Tuning an antibody against a Cytophagales RNA-binding protein

The target is an RNA-binding protein from Cytophagales, or possibly one domain of it: MNKFKPRYTERTRNQSTSSVKEVLEKYLEIYRLKESFDETYVTAHWEKIMGKPIASRTTSVFVKGNTLYVQLDSAPLREELVRAKGKILEMVNAEMGKTLVTDIVYF

The starting binder is an antibody Fv: VH: EVQLVESGGGLMRPGGSLKLSCAASGFTISEFSMSWVRQTPEKRLEWVAYIHAQLGITYYADTEKGRFTISRDNAKNTLYLQLSSLKIEDTAMYYCVRISKYSSDMAYWGQGTSVTVSS VL: DIKMTQSPSSMYASLGERVTFTCKASQDISNYLSWFQQRPGKSPKTLIYRASNLMDGVPSRFSGSGSGQDYSLTISSLEYEDMGVYFCLQENTETFTFGGGTKLELK

Predicted complex (target, then binder):
């Protein structure tokens, strides 16, 4: 389920042309904030998604575009996560209630 | 109602092998990470093995060093611990433990199955 | 591995007393600490997770506190049913380590 829905608040009739531009600009800002929130949520909740044992060996995790970036300090674990790519994408997207990521890059 | 029922314990000689089972009910076993924890005759608690919910990735305590294997059969909703090359020090009550999804804590413990290793 | 030290190994207390158990980690475990009660002849039961969160069904006389390397479990007013052994567990890494336990006995 999507946790954010854009909200428009139409300002008063102070300046009709300026008000339309202001509303559109605020809508675009809310949409960008929602996108940034989704990406930040994955990073902030990596432990919830993957469990503490895997999270404790994860040195960096973030989303950019539709790609999940994961850095691990355990080569055996990295090899296992490479093979589990599809399931990890399912786990992350299930937590978000939508398809946020379609690929994983290990670094 | 969440229930975990261990079985398969017994009296063994050093060098022997034994497979412990943990039948789960009230939940789907592949949705939760699981662990085996043992309690020695001196009443010390020792974590033995862990298996990740969806990924099936395993971790083991250093003291076990390749002698034990945690596994599961999702169709039977059952967790296993294969004990091999048993030592007298492996004598303990073995507990099956379900790990919480969100807090990662050991929230549900079984009743235990007893393993005794003596010559 | 992170070592967990519980002392003393046993304590005596009277009904109604405030009782405090301590647990020390060999390094910072960032509140990834649980407390367990084991009554005579029973399986361990989780009381507290993440240092201070009470499990459902655990009486409010139990509380957990601490941070870093030093953690405490307190029973505000001891009841007869509280007799048993109390264990701490660190969950900060992919390996789990229990303390040696503290036995609580009535005077």

The site is mostly helical, with hydrophobic residues such as Met50, Pro53, Ile54 and Met91 alongside charged ones such as Glu47, Lys52 and Arg57. Antibody residues are labelled heavy or light and numbered sequentially along each chain; unlabelled residues belong to the target. Each variant is built on the best design so far, the template. All structures and outcomes here are computed, not measured.

The heavy I57L variant is scored against the starting template, and its predicted binding is far worse. In CDR-H2, the isoleucine rests against the target's Leu77 and Glu80. Leucine is the same size but branches farther from the backbone, so shape may matter here, though the variant yields no reliable structure to check.

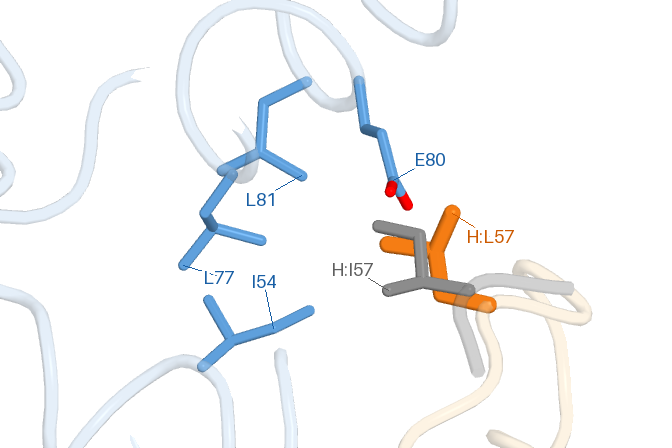
Heavy I57L near Leu77 and Glu80, with the old side chain in gray, the new one in orange and target residues in blue. Dashes in these pictures mark polar contacts in a single prediction; a bond that most other predictions lack is treated as absent in the text.

After heavy Y59V, the predicted affinity is higher. The CDR-H2 tyrosine lies against Pro53, while valine touches both Pro53 and Arg57. The antibody shifts: heavy Trp47 reaches Pro53, heavy Ile57 leaves Leu77, and heavy Tyr50 takes over the Met50 backbone hydrogen bond and Ile54 contact from heavy His52. The smaller side chain probably lets the surfaces settle together better. This becomes the template.

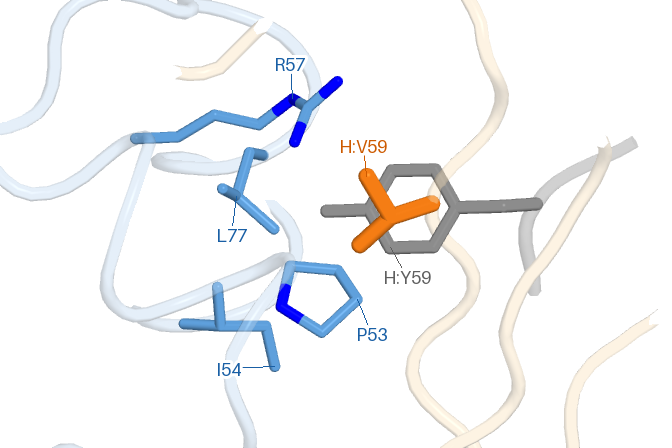
Heavy Y59V with Pro53, Ile54 and Arg57.

Taken on its own, heavy D105E is predicted to disfavor binding. Either acid at this CDR-H3 position forms a salt bridge with Lys52, and the variant even adds contacts elsewhere, so the contacts don't explain the decline.

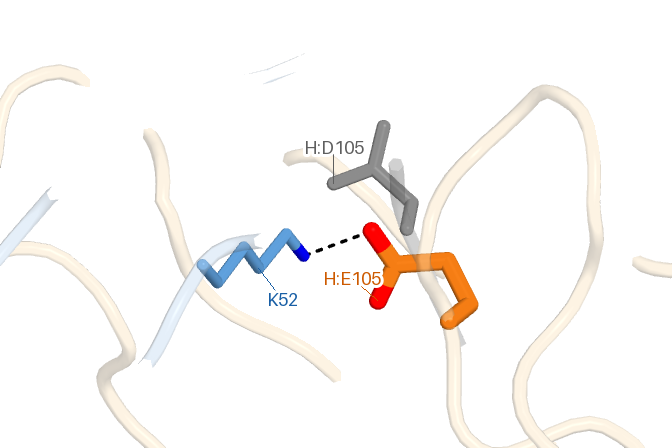
Heavy D105E with Lys52.

Let's talk about heavy S103D. It badly hurts modelled binding. The CDR-H3 serine only grazes Glu47 and Lys52, and aspartate finds no stable partner. The antibody moves, and Lys52 loses its salt bridges to heavy Asp105 and light Glu91, suggesting an indirect effect through the loop.

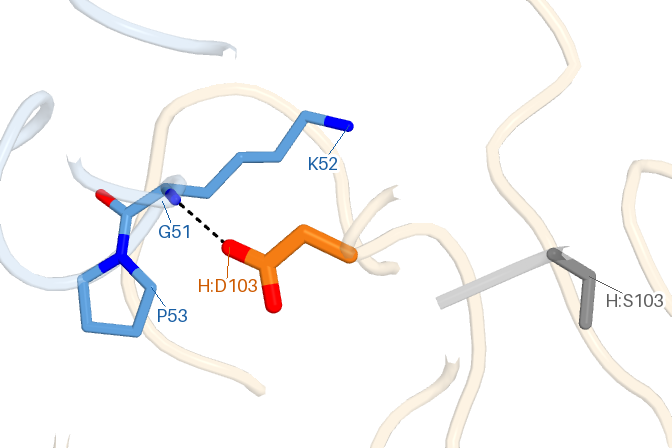
Heavy S103D near Lys52 and Pro53, with the old binder overlaid on the new pose.

Against the template, heavy H52W is predicted to bind far worse. This CDR-H2 histidine hydrogen bonds to the Ile49 backbone and nestles against Met50 and Met91. With tryptophan the complex cannot be placed with confidence, plausibly because the double ring is too large.

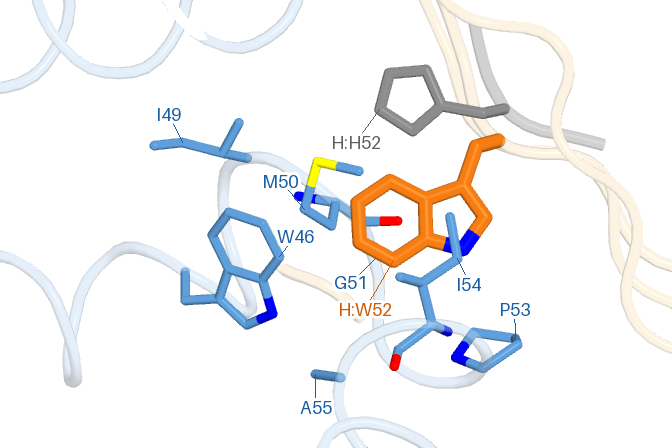
Heavy H52W overlaid on the template's pose, near Ile49, Met50 and Ile54.

After light Y32Q and light E91Q together, the computed affinity is higher. In CDR-L1, light Gln32 trades the tyrosine's contacts with Arg7 for hydrogen bonds to Glu47 and Lys52. An amide both donates and accepts hydrogen bonds, which suits that oppositely charged pair. In CDR-L3, light Gln91 stays against Lys52 but gives up the salt bridge, and light Arg50 now sits near that lysine's like charge. Neither substitution can be credited alone, and both enter the template.

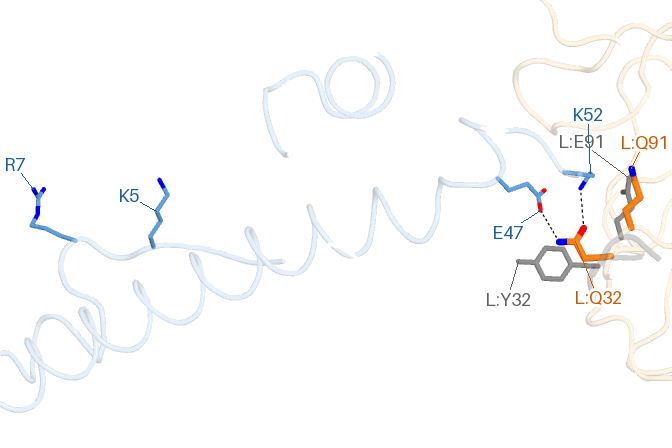
Light Y32Q and E91Q with Arg7, Glu47 and Lys52.

By itself, heavy Q54E is predicted to disfavor binding strongly. Glutamine and glutamate both lean on Met91 from CDR-H2, so the cost may come from putting a charge against a hydrophobic side chain. Elsewhere, Arg57 gains a salt bridge to heavy Asp62 but loses its packing with light Glu94.

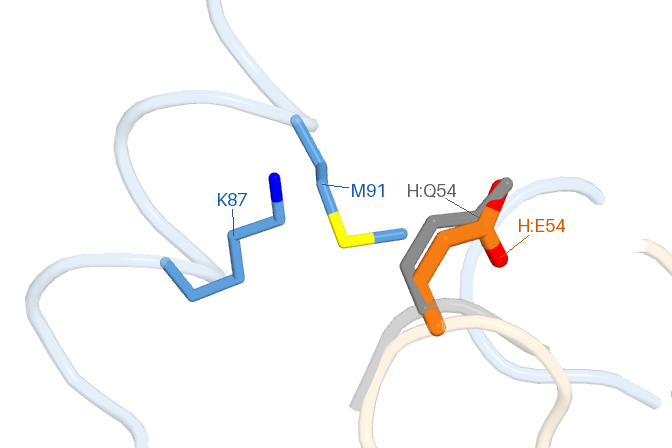
Heavy Q54E with Lys87 and Met91.

Let's look at heavy S103K. It hurts predicted binding. Serine brushes Glu47 and Lys52, whereas lysine brushes only Lys52. Repulsion is possible, but aspartate also fares poorly here, so a preference for a small, neutral residue fits better.

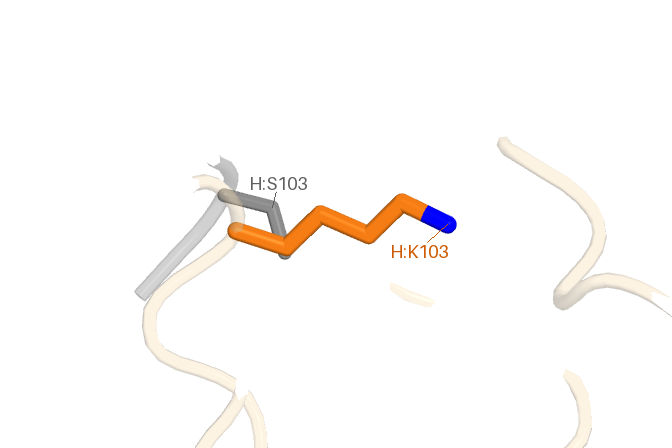
The heavy S103K substitution.

The light N92I variant is judged far worse than the template in modelled binding. Both CDR-L3 side chains just skim Ser56. Despite some gains elsewhere, the heavy Asp105 salt bridge to Lys52 and the light Glu94 backbone hydrogen bond to Arg57 disappear. The branched, nonpolar residue may disturb its surroundings.

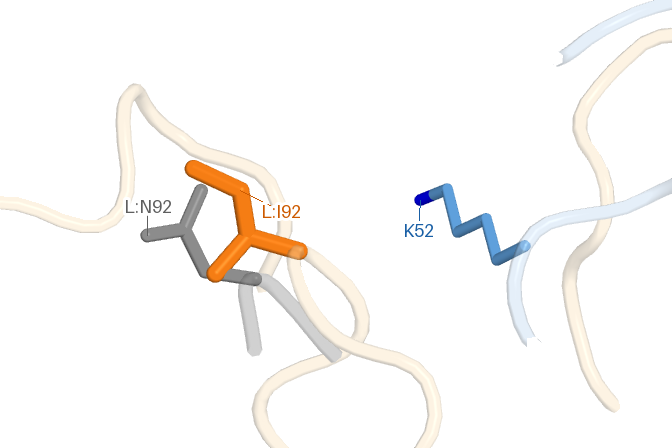
Light N92I near Lys52, with the old binder overlaid on the new pose.

After heavy Y102K, the expected affinity is higher. The template's CDR-H3 tyrosine has no lasting contact with the target, and lysine only grazes Lys48, while heavy Thr58 loses a backbone hydrogen bond to Glu80. None of this accounts for the gain, but the substitution joins the template.

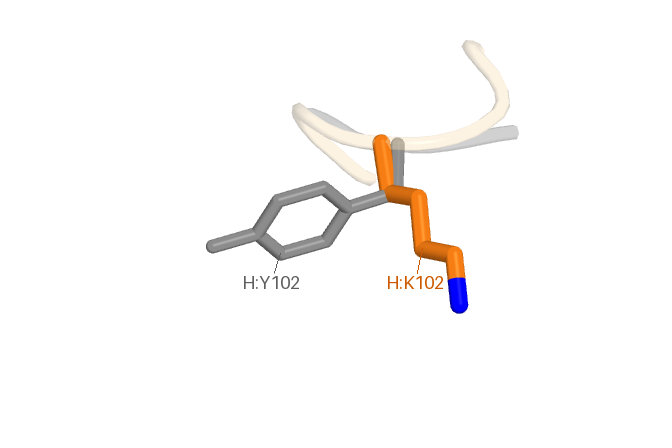
The heavy Y102K substitution.

Taken together, heavy K101H and heavy S103T appear neutral for predicted binding. Histidine, like lysine, scarcely reaches Lys48, and threonine keeps serine's faint contact with Glu47 and Lys52. This fits a small, neutral residue being acceptable at heavy position 103. The template is unchanged.

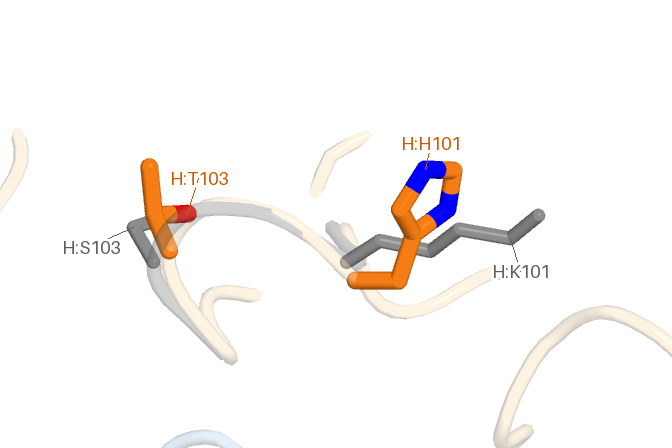
The heavy K101H and S103T substitutions.

Let's talk about heavy H52Q. It leaves predicted binding about the same. Glutamine keeps histidine's hydrogen bond to the Ile49 backbone and its Met50 contact, exchanging Met91 for Ile54. A medium-sized hydrogen bond donor seems sufficient here. The template retains histidine.

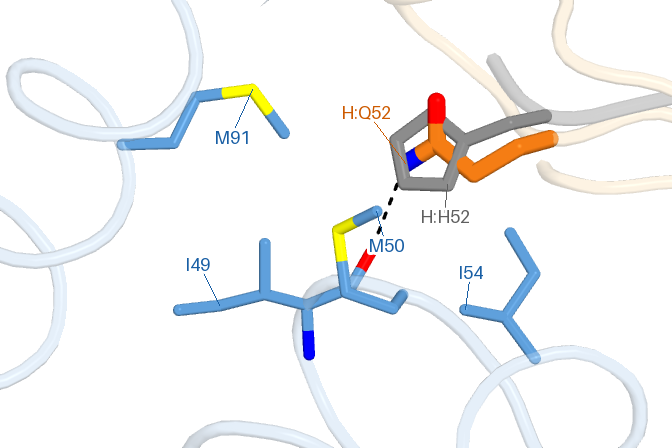
Heavy H52Q with Ile49, Met50, Ile54 and Met91.

Compared with the template, the heavy V59L variant has worse computed binding. Leucine keeps valine's contacts with Pro53 and Arg57 and also reaches Ile54, which heavy Tyr50 no longer touches. Like the original tyrosine, it may take up room that its neighbor uses better.

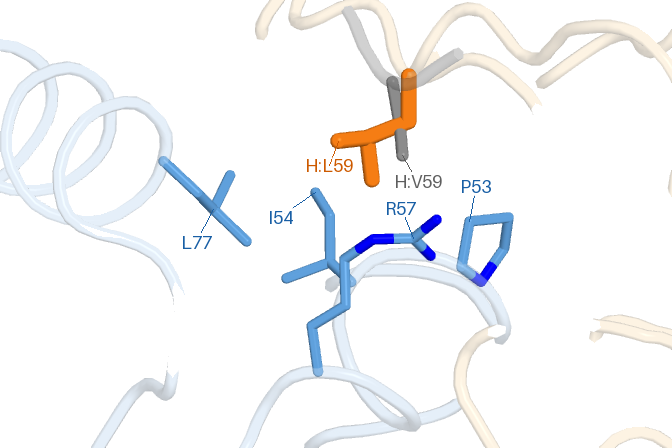
Heavy V59L with Pro53, Ile54 and Arg57.

After heavy S103P and heavy D105G, the predicted affinity is much lower, and no trustworthy arrangement of the complex emerges. Glycine removes the acid that pairs with Lys52, while proline restricts the backbone where serine made only glancing contact. Either or both could be responsible.

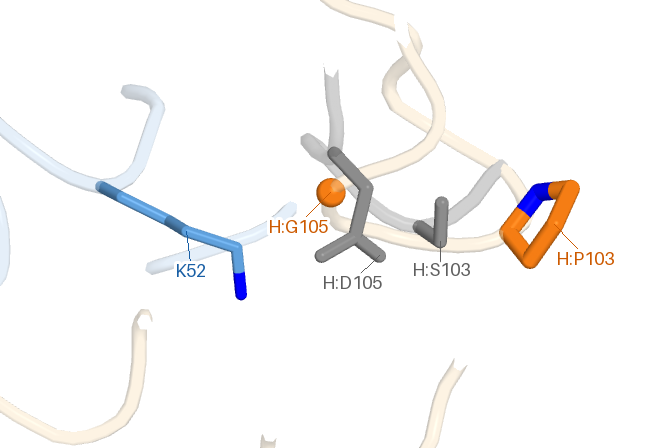
Heavy S103P and D105G overlaid on the template's pose, near Lys52.

As a pair, heavy S103W and heavy S104D are predicted to disfavor binding strongly. Tryptophan hardly reaches Lys52 despite its bulk. Heavy Asp104 still lies against Lys52, but hydrogen bonds to that residue's backbone, where serine bonded to the backbone of Glu47. The heavy Asp105 salt bridge and the light Gln32 bond to Glu47 also go, losses that new contacts with Ile54 and Glu80 apparently cannot offset.

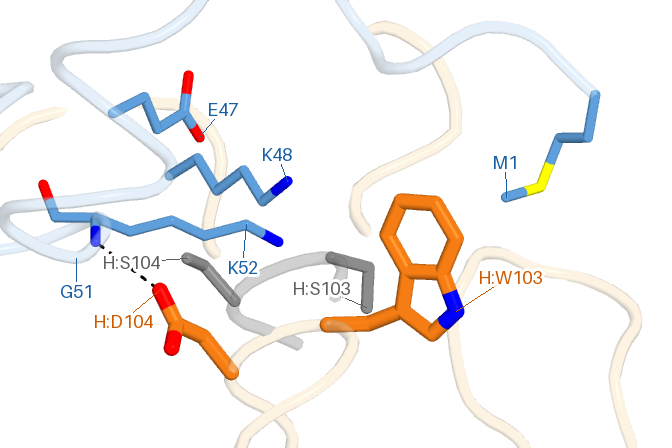
Heavy S103W and S104D with Glu47, Lys48 and Lys52.

Let's consider light R50Y with light T93E. Together they hardly change modelled binding. Replacing the CDR-L2 arginine removes both a salt bridge to Glu47 and a like charge near Lys52, effects that may cancel, and tyrosine makes no consistent contact. Light Glu93, like threonine, just skims Ser56. Heavy Ser104 loses its hydrogen bond, and heavy Asp105 touches Lys52 without a salt bridge. Neither substitution is kept.

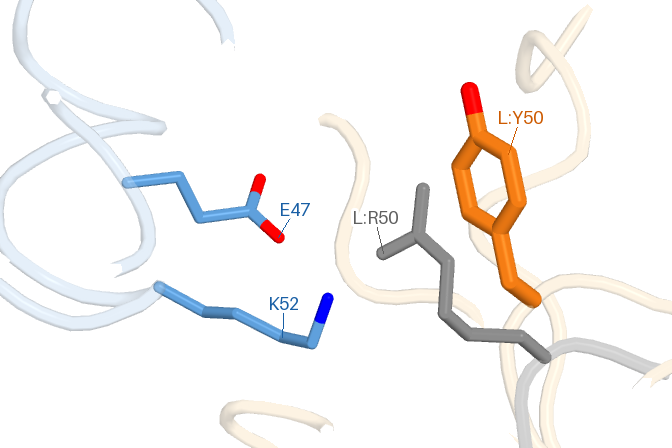
Light R50Y with Glu47 and Lys52.

The light E94D variant is judged about equivalent to the template in predicted binding, and is not carried forward. Both CDR-L3 acids rest against Arg57, hydrogen bond to it through their own backbone, and sit near the like charge of Asp73. Shortening the side chain leaves all of that in place.

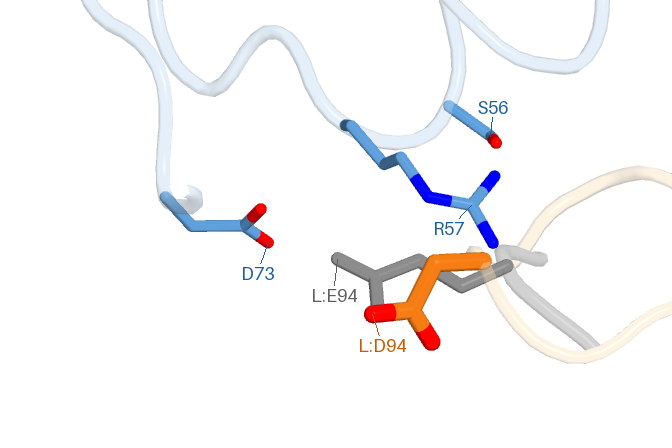
Light E94D with Ser56, Arg57 and Asp73.

After heavy K101W, the computed affinity is lower. Neither residue does more than graze Lys48, but heavy Ser104 loses its hydrogen bond to Glu47 and heavy Asp105 its salt bridge to Lys52. Histidine is tolerated here in an earlier pair, so bulk is a likelier cause than lost charge.

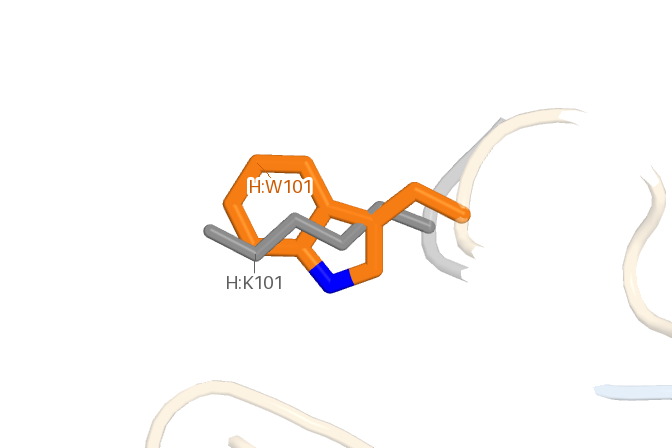
The heavy K101W substitution.

The best design carries heavy Y59V and Y102K with light Y32Q and E91Q, and is predicted to bind far better than the start: VH: EVQLVESGGGLMRPGGSLKLSCAASGFTISEFSMSWVRQTPEKRLEWVAYIHAQLGITVYADTEKGRFTISRDNAKNTLYLQLSSLKIEDTAMYYCVRISKKSSDMAYWGQGTSVTVSS VL: DIKMTQSPSSMYASLGERVTFTCKASQDISNQLSWFQQRPGKSPKTLIYRASNLMDGVPSRFSGSGSGQDYSLTISSLEYEDMGVYFCLQQNTETFTFGGGTKLELK

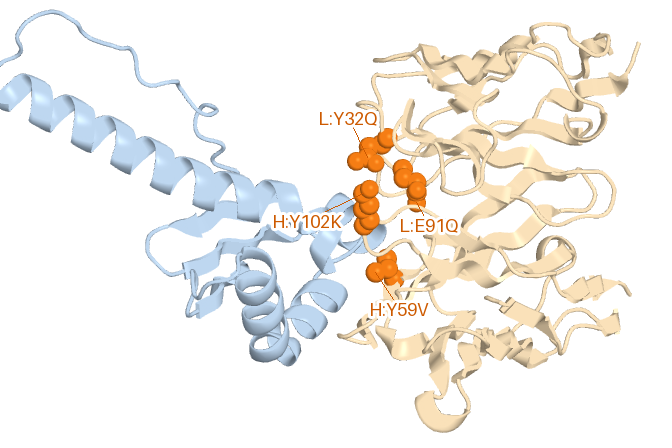
The whole final complex, with the target in pale blue, the binder in pale orange and side chains that differ from the start as orange spheres.

So what does this target want? In the confidently modelled final interface, CDR-H2 covers the hydrophobic surface, with heavy Tyr50 on Pro53 and Ile54, and heavy Leu55 on Met50, Ile88 and Met91. Heavy Trp47 and light Phe96 add aromatic contacts to Pro53. In the heavy chain, the predictions favor a compact valine at 59, isoleucine over leucine at 57, histidine or glutamine at 52, and glutamine over glutamate at 54.

Around Glu47 and Lys52, they favor polar partners: heavy Ser104, heavy Asp105 rather than glutamate, and the pair of light glutamines at 32 and 91. The salt bridge to Lys52 looks worth preserving, although one variant loses it at no clear cost. Beside Arg57, either acid serves at light 94.

Positions with little direct contact matter too. The predictions prefer lysine to tyrosine at heavy 102 and a small hydroxyl side chain at heavy 103, and they argue against either charge at heavy 103, tryptophan at heavy 101 and isoleucine at light 92.